A lone tryptophan lies among the aromatic residues that line the pocket of this target, a peptidylprolyl isomerase. The starting binder is an antibody Fv that reaches toward it with CDR-H3, while other loops meet the rim.

Target sequence: MGVIREVLSAGDGQNFPKPGDQITMHYTGTLESGAKFDSSRDRNEPFVCNIGVGQLIKGWDEGVPQMSLGERAKLTISSDYGYGARGVPGLIPGGATLIFDVQLLKIN

Starting Fv: VH: QVQLVQSGAEVKKPGSSVKVSCKASGYTNLVQISHWVRQAPGQGLEWIGVIEPAYGRPAYNQKFKGRATITADKSTSTAYMELSSLRSEDTAVYYCARLFVDILRIGEGFLVWGQGTLVTVSS VL: QIQLTQSPSSLSASVGDRVTITCSASSSIDLDYWYQQKPGKAPKAWIYKTSNLASGVPSRFSGSGSGTDYTLTISSLQPEDFATYYCQQSSYYPYTFGGGTKVEIK

Predicted structure:
Amino acid sequence: MGVIREVLSAGDGQNFPKPGDQITMHYTGTLESGAKFDSSRDRNEPFVCNIGVGQLIKGWDEGVPQMSLGERAKLTISSDYGYGARGVPGLIPGGATLIFDVQLLKIN
Amino acid sequence: QVQLVQSGAEVKKPGSSVKVSCKASGYTNLVQISHWVRQAPGQGLEWIGVIEPAYGRPAYNQKFKGRATITADKSTSTAYMELSSLRSEDTAVYYCARLFVDILRIGEGFLVWGQGTLVTVSS
Amino acid sequence: QIQLTQSPSSLSASVGDRVTITCSASSSIDLDYWYQQKPGKAPKAWIYKTSNLASGVPSRFSGSGSGTDYTLTISSLQPEDFATYYCQQSSYYPYTFGGGTKVEIK
């Protein structure tokens, strides 16, 4: 099913990440059960990465470029766009659907 | 590089308990997932269980149901495994293995093993 | 639980030989690790995600497979490759290891 984006709070509607851009995000990742598996908010440290270039799970590389600067969204990511049948041992079961509450804080 | 240092060897009597510690050196903001594995003399590897201390609950191999307790202290980067009601067949080297991962990035992260803790159960 | 059957359980080979170790799963998995373990030492991650060599692992090692059947291959055996090799799955609880393959150098 890929990635489904649901806007929680609108961004500027004008500035979108392009492939290779450095972005700064906050995120909270949960399983469908609601169990949290990671959060930059709990670390009080924004996540910085290059988007759209295969450094991240596919659901982020495809979903985050749809977000405008400042947007907060829910990304629902099927396992083939996430961690597949392997999962993350001890944290994310194989075949899991992932739910990310993400906010795009900065582009470049 | 990150190293895992385990507590020292122990000799225990049947029916008692043992608690093995596993401390990571160094600082990291990576997700840390601590596994416990044992190896009886001359035998293969057996998974006991796992914990991710910040978000996950421990999970256990059913074989150790009710006897193993896995805990962690995030502030000291230390994981613990306690095995109760010890039997002679629990004699083994107990290993911690910790996966350090940025789970959003493509790639494996890195998996580090402790040096092992010999637990001998004899009367 | 998933049973992993390694074959052979042991082997002896000469330096320069090609060695193949198999790991067969009781049902379909994605094999997570191969470990190398030398006597008296902790296991070391050797191959991860079926085919990726861990850092510092010589290119004579390779991994392949899918579904239920996986292999570790040493293209030209060296004296330092004397060890026991274990496969591991982490697709389903409880996580399980193969029984190991002891490689001895003639």
């Amino acid at each position: 099913m890929g990635v489904i984006r649901e806007v929680l709070s609108a961004g500027d509607g004008q500035n979108f990440p392009k492939p290779g851009d450095q972005i700064t995000m906050h995120y909270t990742g949960t399983l469908e059960s609601g169990a949290k598996f990671d959060s930059s908010r709990d670390r009080n440290e924004p996540f910085v990465c290059n988007i759209g270039v295969g450094q991240l799970i596919k659901g982020w590389d495809e979903g985050v470029p749809q977000m405008s600067l400042g947007e907060r969204a829910k990304l629902t990511i099927s396992s083939d766009y996430g961690y597949g049948a392997r999962g993350v041992p001890g944290l994310i079961p194989g075949g899991a659907t992932l739910i990310f509450d993400v906010q795009l804080l900065k582009i470049n | 590089q990150v190293q895992l240092v385990q507590s020292g060897a122990e000799v225990k009597k049947p029916g008692s308990s043992v608690k093995v510690s596993c401390k990571a050196s160094g600082y990291t903001n990576l997700v840390q997932i601590s596994h416990w594995v044992r190896q009886a003399p001359g035998q293969g590897l057996e998974w006991i269980g796992v914990i991710e201390p910040a978000y996950g609950r421990p999970a256990y191999n059913q074989k150790f149901k009710g006897r193993a307790t896995i805990t962690a202290d995030k502030s000291t980067s230390t994981a613990y495994m306690e095995l109760s009601s010890l039997r002679s067949e629990d004699t083994a080297v107990y290993y911690c293995a910790r996966l350090f991962v940025d789970i959003l990035r493509i790639g494996e992260g890195f998996l580090v093993w402790g040096q092992g803790t010999l637990v001998t159960v004899s009367s | 639980q998933i049973q992993l059957t390694q074959s052979p359980s042991s082997l002896s080979a000469s330096v320069g030989d090609r060695v193949t170790i198999t790991c067969s799963a009781s049902s379909s998995i994605d094999l997570d690790y191969w470990y190398q373990q030398k006597p008296g030492k902790a296991p070391k991650a050797w191959i991860y995600k079926t085919s990726n060599l861990a850092s510092g692992v010589p290119s004579r090692f390779s991994g392949s497979g899918s579904g239920t059947d996986y292999t570790l291959t040493i293209s030209s055996l060296q004296p330092e490759d004397f060890a026991t090799y274990y496969c591991q799955q982490s697709s389903y609880y409880p996580y399980t290891f193969g029984g190991g393959t002891k490689v001895e150098i003639k």

All structures and changes in binding described here are computational predictions, not measurements. Numbering runs sequentially along each chain instead of following an antibody scheme. Binder residues always carry VH or VL, and residues without a prefix belong to the target. Each variant is built on the running best, initially the starting Fv, and compared with it.

## Variant 1: VL D30S and VL Y93H

Together, VL D30S and VL Y93H leave predicted binding about the same. The serine rests against target R86, as the aspartate did. VL Y93 only grazes G90, and the histidine has no lasting contact, so little changes at the interface. Neither mutation is kept.

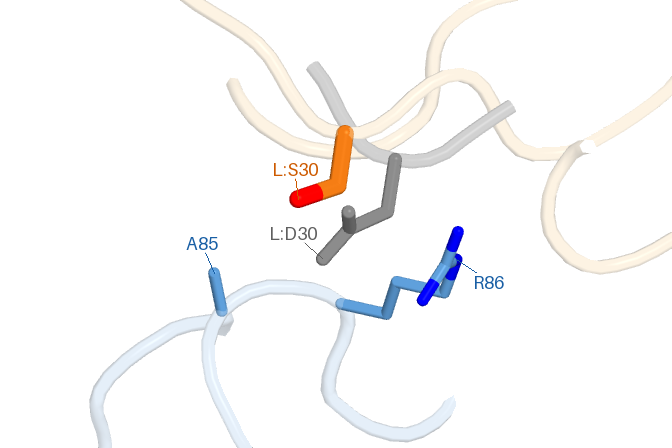
VL D30S is shown near target A85 and R86, with the old side chain in gray, the new one in orange and target residues in blue. Only one of the repeated predictions is pictured each time, with dashes for its possible hydrogen bonds; the text counts only contacts that most of the models share.

## Variant 2: VH R105Q

VH R105Q is neither a better nor a poorer predicted binder. The arginine lies against F47 and hydrogen bonds to the V48 backbone, whereas glutamine merely brushes Q55 and L56. The arginine's contacts apparently contribute less than their appearance suggests. The running best is unchanged.

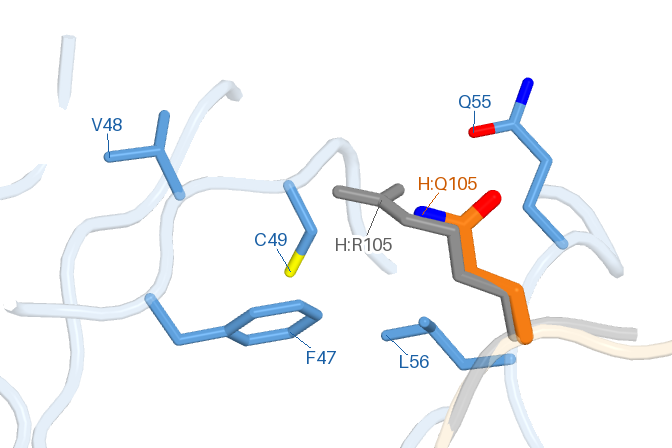
VH R105Q is shown with target F47, V48, C49, Q55 and L56.

## Variant 3: VH D102N

With VH D102N, the Fv is a comparable predicted binder. Aspartate and asparagine have similar shapes, and both make only glancing contact with F47. The negative charge at this CDR-H3 position seems dispensable, but the aspartate stays.

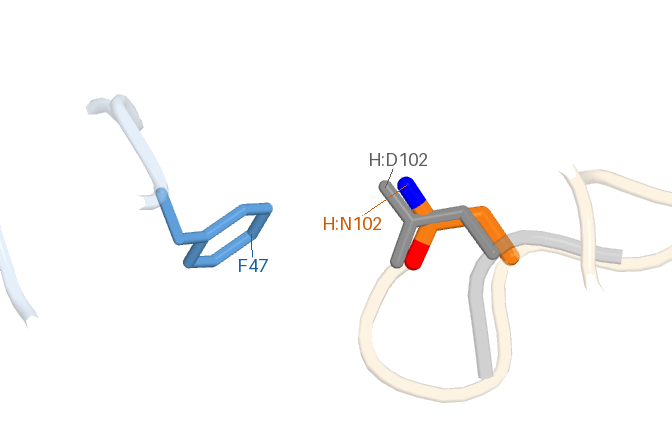
VH D102N is shown beside target F47.

## Variant 4: VH V31Y

VH V31Y makes no real difference to predicted binding. The CDR-H1 valine scarcely reaches L91, while tyrosine leans on D38 and hydrogen bonds to D38 and R43. Polar groups must give up water to form such bonds, which may explain why the extra contacts bring no net gain. The mutation is dropped.

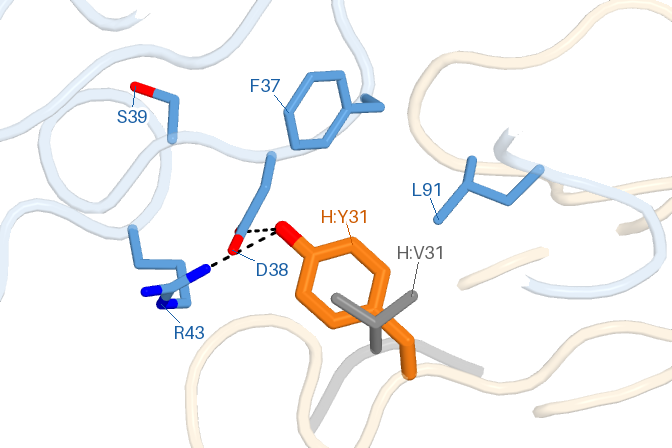
VH V31Y is shown with target F37, D38, S39, R43 and L91.

## Variant 5: VL S90L and VL S91N

Combining VL S90L with VL S91N gives a better predicted binder. In CDR-L3, the leucine keeps the serine's contact with P89, and its backbone now hydrogen bonds to R86. The asparagine also settles against R86, where VL S91 only skimmed A85.

A nonpolar leucine plausibly suits the proline ring, and closer engagement of R86 may help, but the two mutations cannot be credited separately. Both enter the running best.

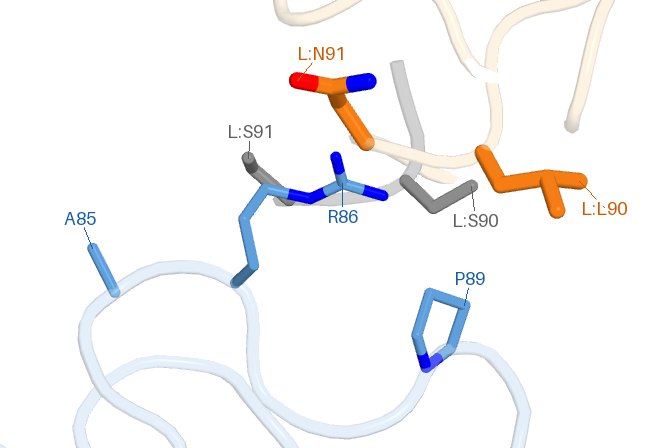
VL S90L and VL S91N are shown with target A85, R86 and P89.

## Variant 6: VH P53I

VH P53I is a far better predicted binder. Neither proline nor isoleucine makes a stable contact with the target, so direct contacts do not explain the gain. The position lies in CDR-H2 between VH E52 and VH Y55, which both touch the target, and removing proline's backbone constraint might let that loop sit more favorably. The mutation is carried forward.

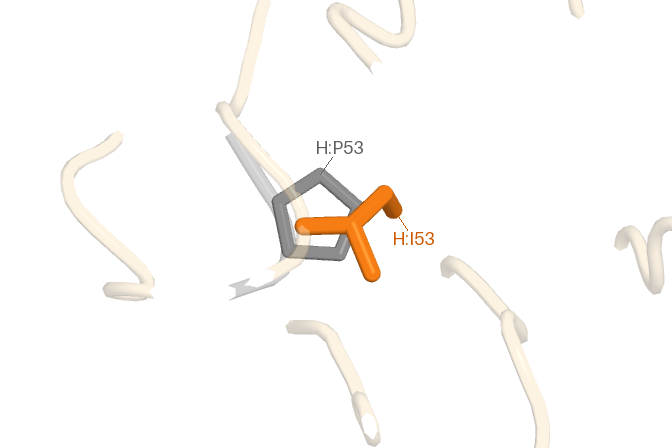
VH P53I is shown with no target residue near enough to draw.

## Variant 7: VH I103F

VH I103F turns the running best into a much poorer predicted binder. The CDR-H3 isoleucine fits against F37, D38 and L91, with a hydrogen bond from its backbone to Y83. Phenylalanine retains all of this and adds packing against Y83, I92 and F100.

Touching more residues need not mean fitting better, and the rigid ring may crowd a space that suits isoleucine. VH I103 is retained.

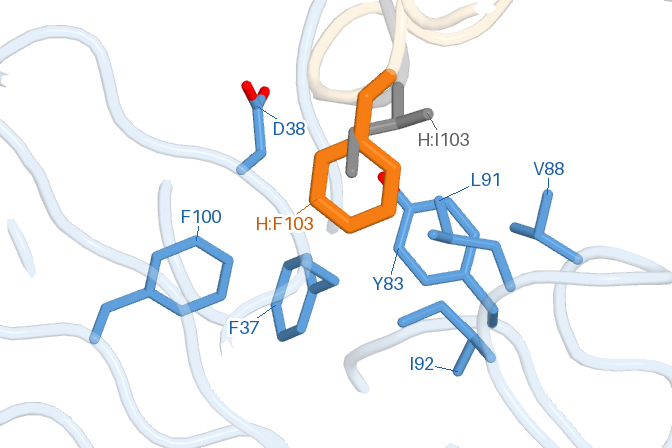
VH I103F is shown among target F37, D38, Y83, V88, L91, I92 and F100.

## Variant 8: VH V31L and VL D32E

The pair VH V31L and VL D32E yields a poorer predicted binder. In the running best, VH V31 rests on D38, and leucine does likewise. Glutamate preserves the salt bridge from VL D32 to R86, but R86 loses both the salt bridge it now has with VL D30 and its hydrogen bond to the VL L90 backbone. Elsewhere, VH I103 picks up V88.

The longer acid may disturb the arrangement around R86, though the VH mutation could also contribute. Neither is kept.

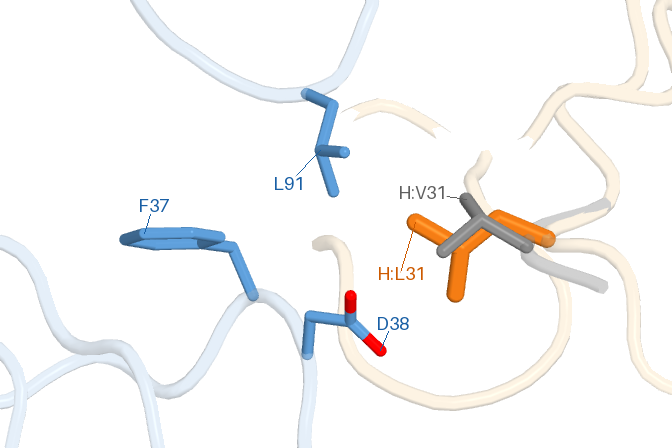
VH V31L is shown near target F37, D38 and L91.

## Variant 9: VH I103Y and VH L104Y

A far poorer predicted binder results from VH I103Y with VH L104Y. VH L104 normally nestles among Y27, F47, I57, F100 and the pocket tryptophan, W60, and forms a main-chain hydrogen bond with I57. Tyrosine there keeps only F47 and W60. VH Y103 holds on to D38 and the bond to Y83 but loses F37 and L91, and VH I33 also parts from L91.

Two large rings with polar tips probably cannot seat in this hydrophobic pocket as the aliphatic pair does. Both mutations are discarded.

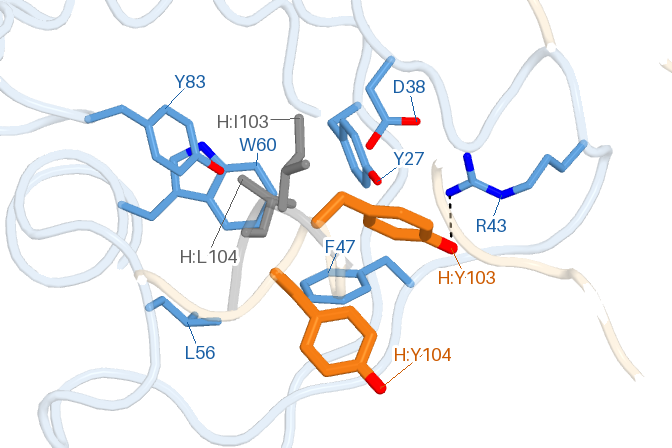
VH I103Y and VH L104Y are shown with target Y27, D38, R43, F47, L56, W60 and Y83.

## Variant 10: VL Y95M

VL Y95M is a much poorer predicted binder. The CDR-L3 tyrosine hydrogen bonds to the G90 backbone, while methionine has no hydroxyl and finds no steady partner. VH I33 also loses L91, and VH Y55 and VH R57 lose their bonds to the backbones of S39 and K36, respectively.

A new bond from VL Y93 to G90 and packing of VH I106 on I57 do not make up the difference. VL Y95 may help position the Fv as a whole, and it stays.

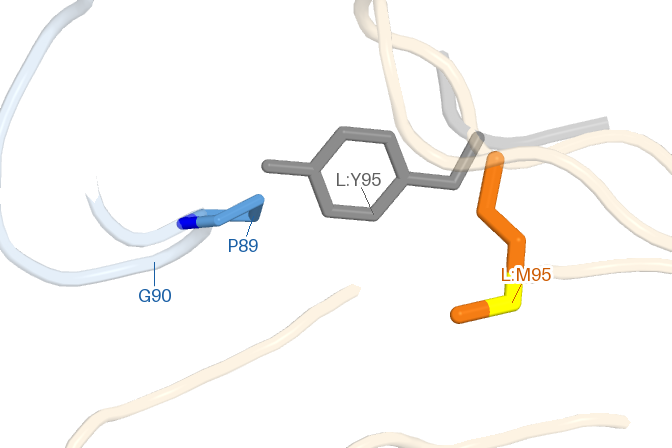
VL Y95M is shown beside target P89 and G90.

## Variant 11: VL Y92S

Predicted binding holds roughly level with VL Y92S. Neither side chain engages the target consistently, and the only contact gained is between VH I103 and V88. This CDR-L3 ring seems to matter little to the interface. The running best stands.

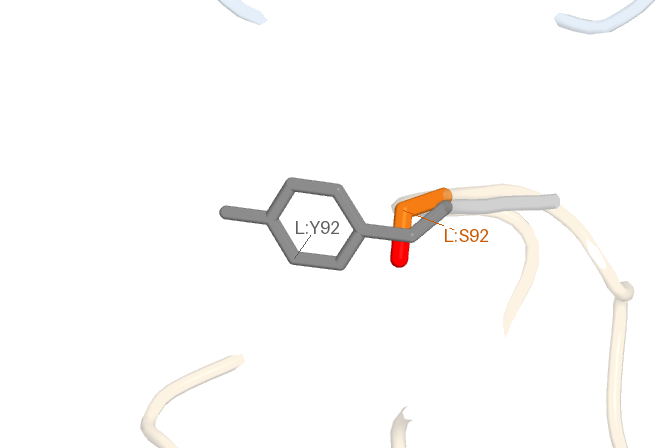
VL Y92S is shown with no target residue within drawing range.

## Variant 12: VH T28I and VH I33W

Introducing VH T28I and VH I33W into CDR-H1 makes a far poorer predicted binder. The first removes a faint contact with R43. The tryptophan keeps the contact with L91, adds V88 and hydrogen bonds to the P89 backbone, while VH Y27 gains E45 and VH N29 gains R43.

However, VH V50 comes off G90, VL L90 comes off P89, and VH R57 loses its bond to K36. The bulky indole may push its neighbors away from the target, although its effect is not isolated. Neither mutation goes forward.

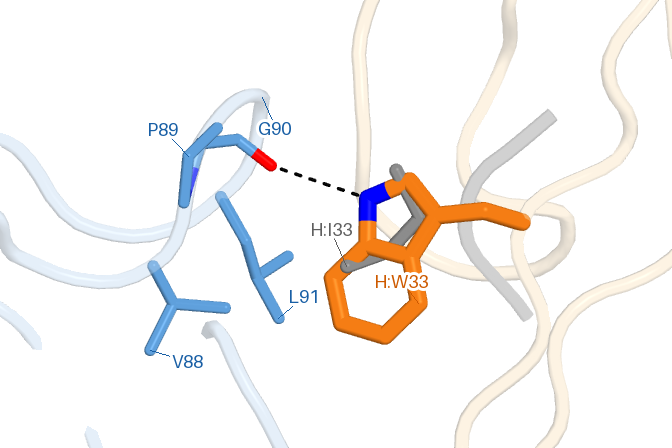
VH I33W is shown with target V88, P89, G90 and L91.

## Variant 13: VH R57Q and VL L90M

With VH R57Q and VL L90M, the design is a much poorer predicted binder. The CDR-H2 arginine touches A35 and hydrogen bonds to the K36 backbone, and glutamine does neither. Methionine preserves the leucine's backbone bond to R86 and its contact with P89.

The visible loss is in VH, but that does not establish the cause, since a more flexible methionine could make the same contacts less favorably. Both mutations are dropped.

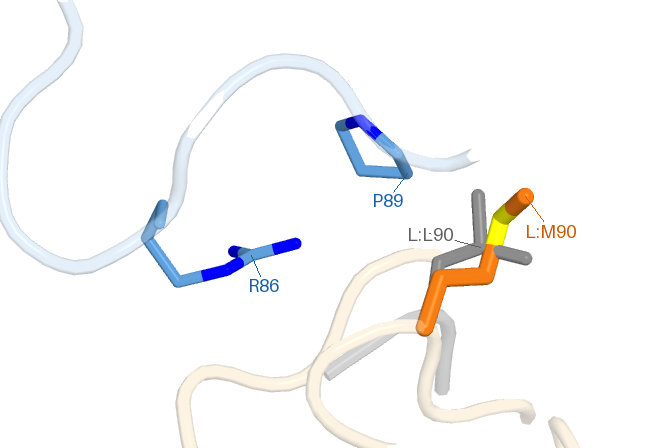
VL L90M is shown next to target R86 and P89.

## Variant 14: VH D102L

VH D102L gives a poorer predicted binder. The aspartate's marginal contact with F47 disappears, and VH R105 also stops lying against that ring. Variant 2 gave up the latter contact without penalty, so it is an unconvincing explanation. Since asparagine is tolerated here, a small polar residue may support the shape of CDR-H3 in a way leucine cannot. The aspartate remains.

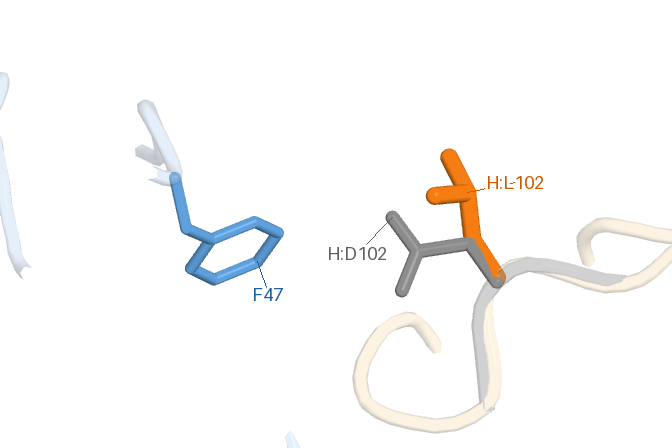
VH D102L is shown near target F47.

## Variant 15: VH E108S

VH E108S produces a better predicted binder. Neither residue at this CDR-H3 position has a persistent target contact, so the contacts offer no explanation. Removing a charge or shortening the side chain might favor the loop's bound shape. The serine joins the running best.

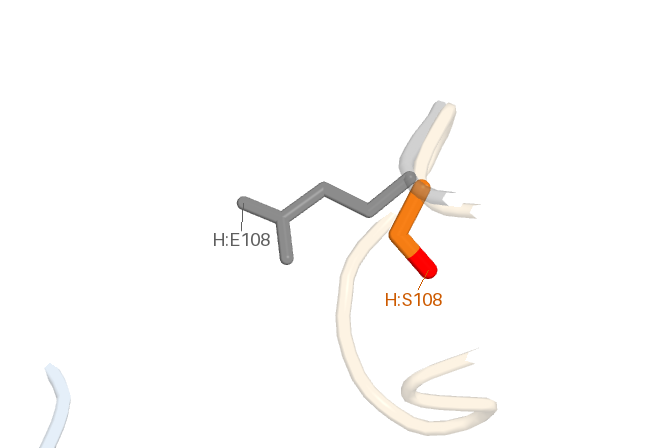
VH E108S is shown with no target residue close enough to appear.

## Variant 16: VH R57D

VH R57D is about as good a predicted binder as the running best. Aspartate gives up the hydrogen bond to the K36 backbone, while VH I33 loses G90 and VH I103 loses L91. The mutation is not adopted.

Tolerance of a charge reversal suggests that the arginine is not essential. It also shifts suspicion in variant 13 toward VL L90M or the combination, though the substitution and background differ.

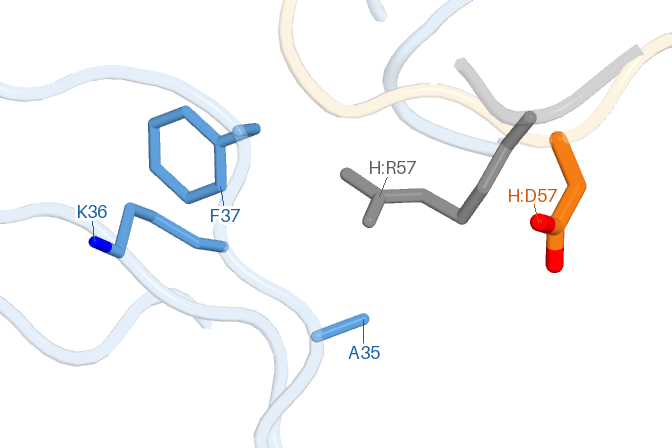
VH R57D is shown with target A35, K36 and F37.

## The best design and what the target favors

The best design of the series is variant 15, which carries VH P53I, VH E108S, VL S90L and VL S91N. It is a far better predicted binder than the start, and its interface is modelled with confidence.

Final Fv: VH: QVQLVQSGAEVKKPGSSVKVSCKASGYTNLVQISHWVRQAPGQGLEWIGVIEIAYGRPAYNQKFKGRATITADKSTSTAYMELSSLRSEDTAVYYCARLFVDILRIGSGFLVWGQGTLVTVSS VL: QIQLTQSPSSLSASVGDRVTITCSASSSIDLDYWYQQKPGKAPKAWIYKTSNLASGVPSRFSGSGSGTDYTLTISSLQPEDFATYYCQQLNYYPYTFGGGTKVEIK

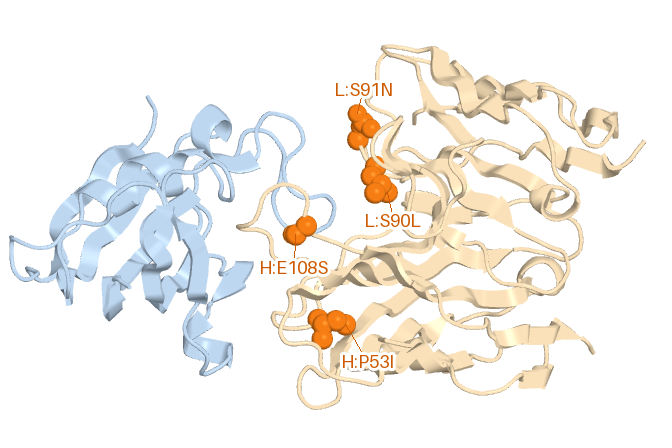
The final complex is shown with the target in pale blue, the binder in pale orange and side chains that differ from the start as orange spheres.

In the pocket, the predictions favor branched aliphatic side chains at the CDR-H3 tip. VH L104 sits against W60 and its hydrophobic neighbors, and VH I103 lies against F37, Y83 and L91. Hydrogen bonds from the loop's backbone to Y83, I57 and Q55 accompany that packing. VH Y55 covers the rim from K36 to D38, though no variant tests it.

Along the target loop from R86 to L91, the favored arrangement surrounds R86 with short acids at VL 30 and VL 32 and asparagine at VL 91, although serine at VL 30 is tolerated in the starting design. Leucine at VL 90 meets P89, tyrosine at VL 95 bonds to the G90 backbone, and isoleucine at VH 33 covers G90 and L91. Positions with little or no target contact also count, with the predictions preferring isoleucine to proline at VH 53, serine to glutamate at VH 108, and a small polar residue to leucine at VH 102.

The predictions argue against aromatic rings at the CDR-H3 tip and against giving up VL Y95. Tryptophan at VH 33, glutamate at VL 32 and methionine at VL 90 are also suspect, though each appears only alongside another mutation. Overall, they favor side chains that preserve the fit in the pocket and around R86 over larger ones that simply touch more of the target.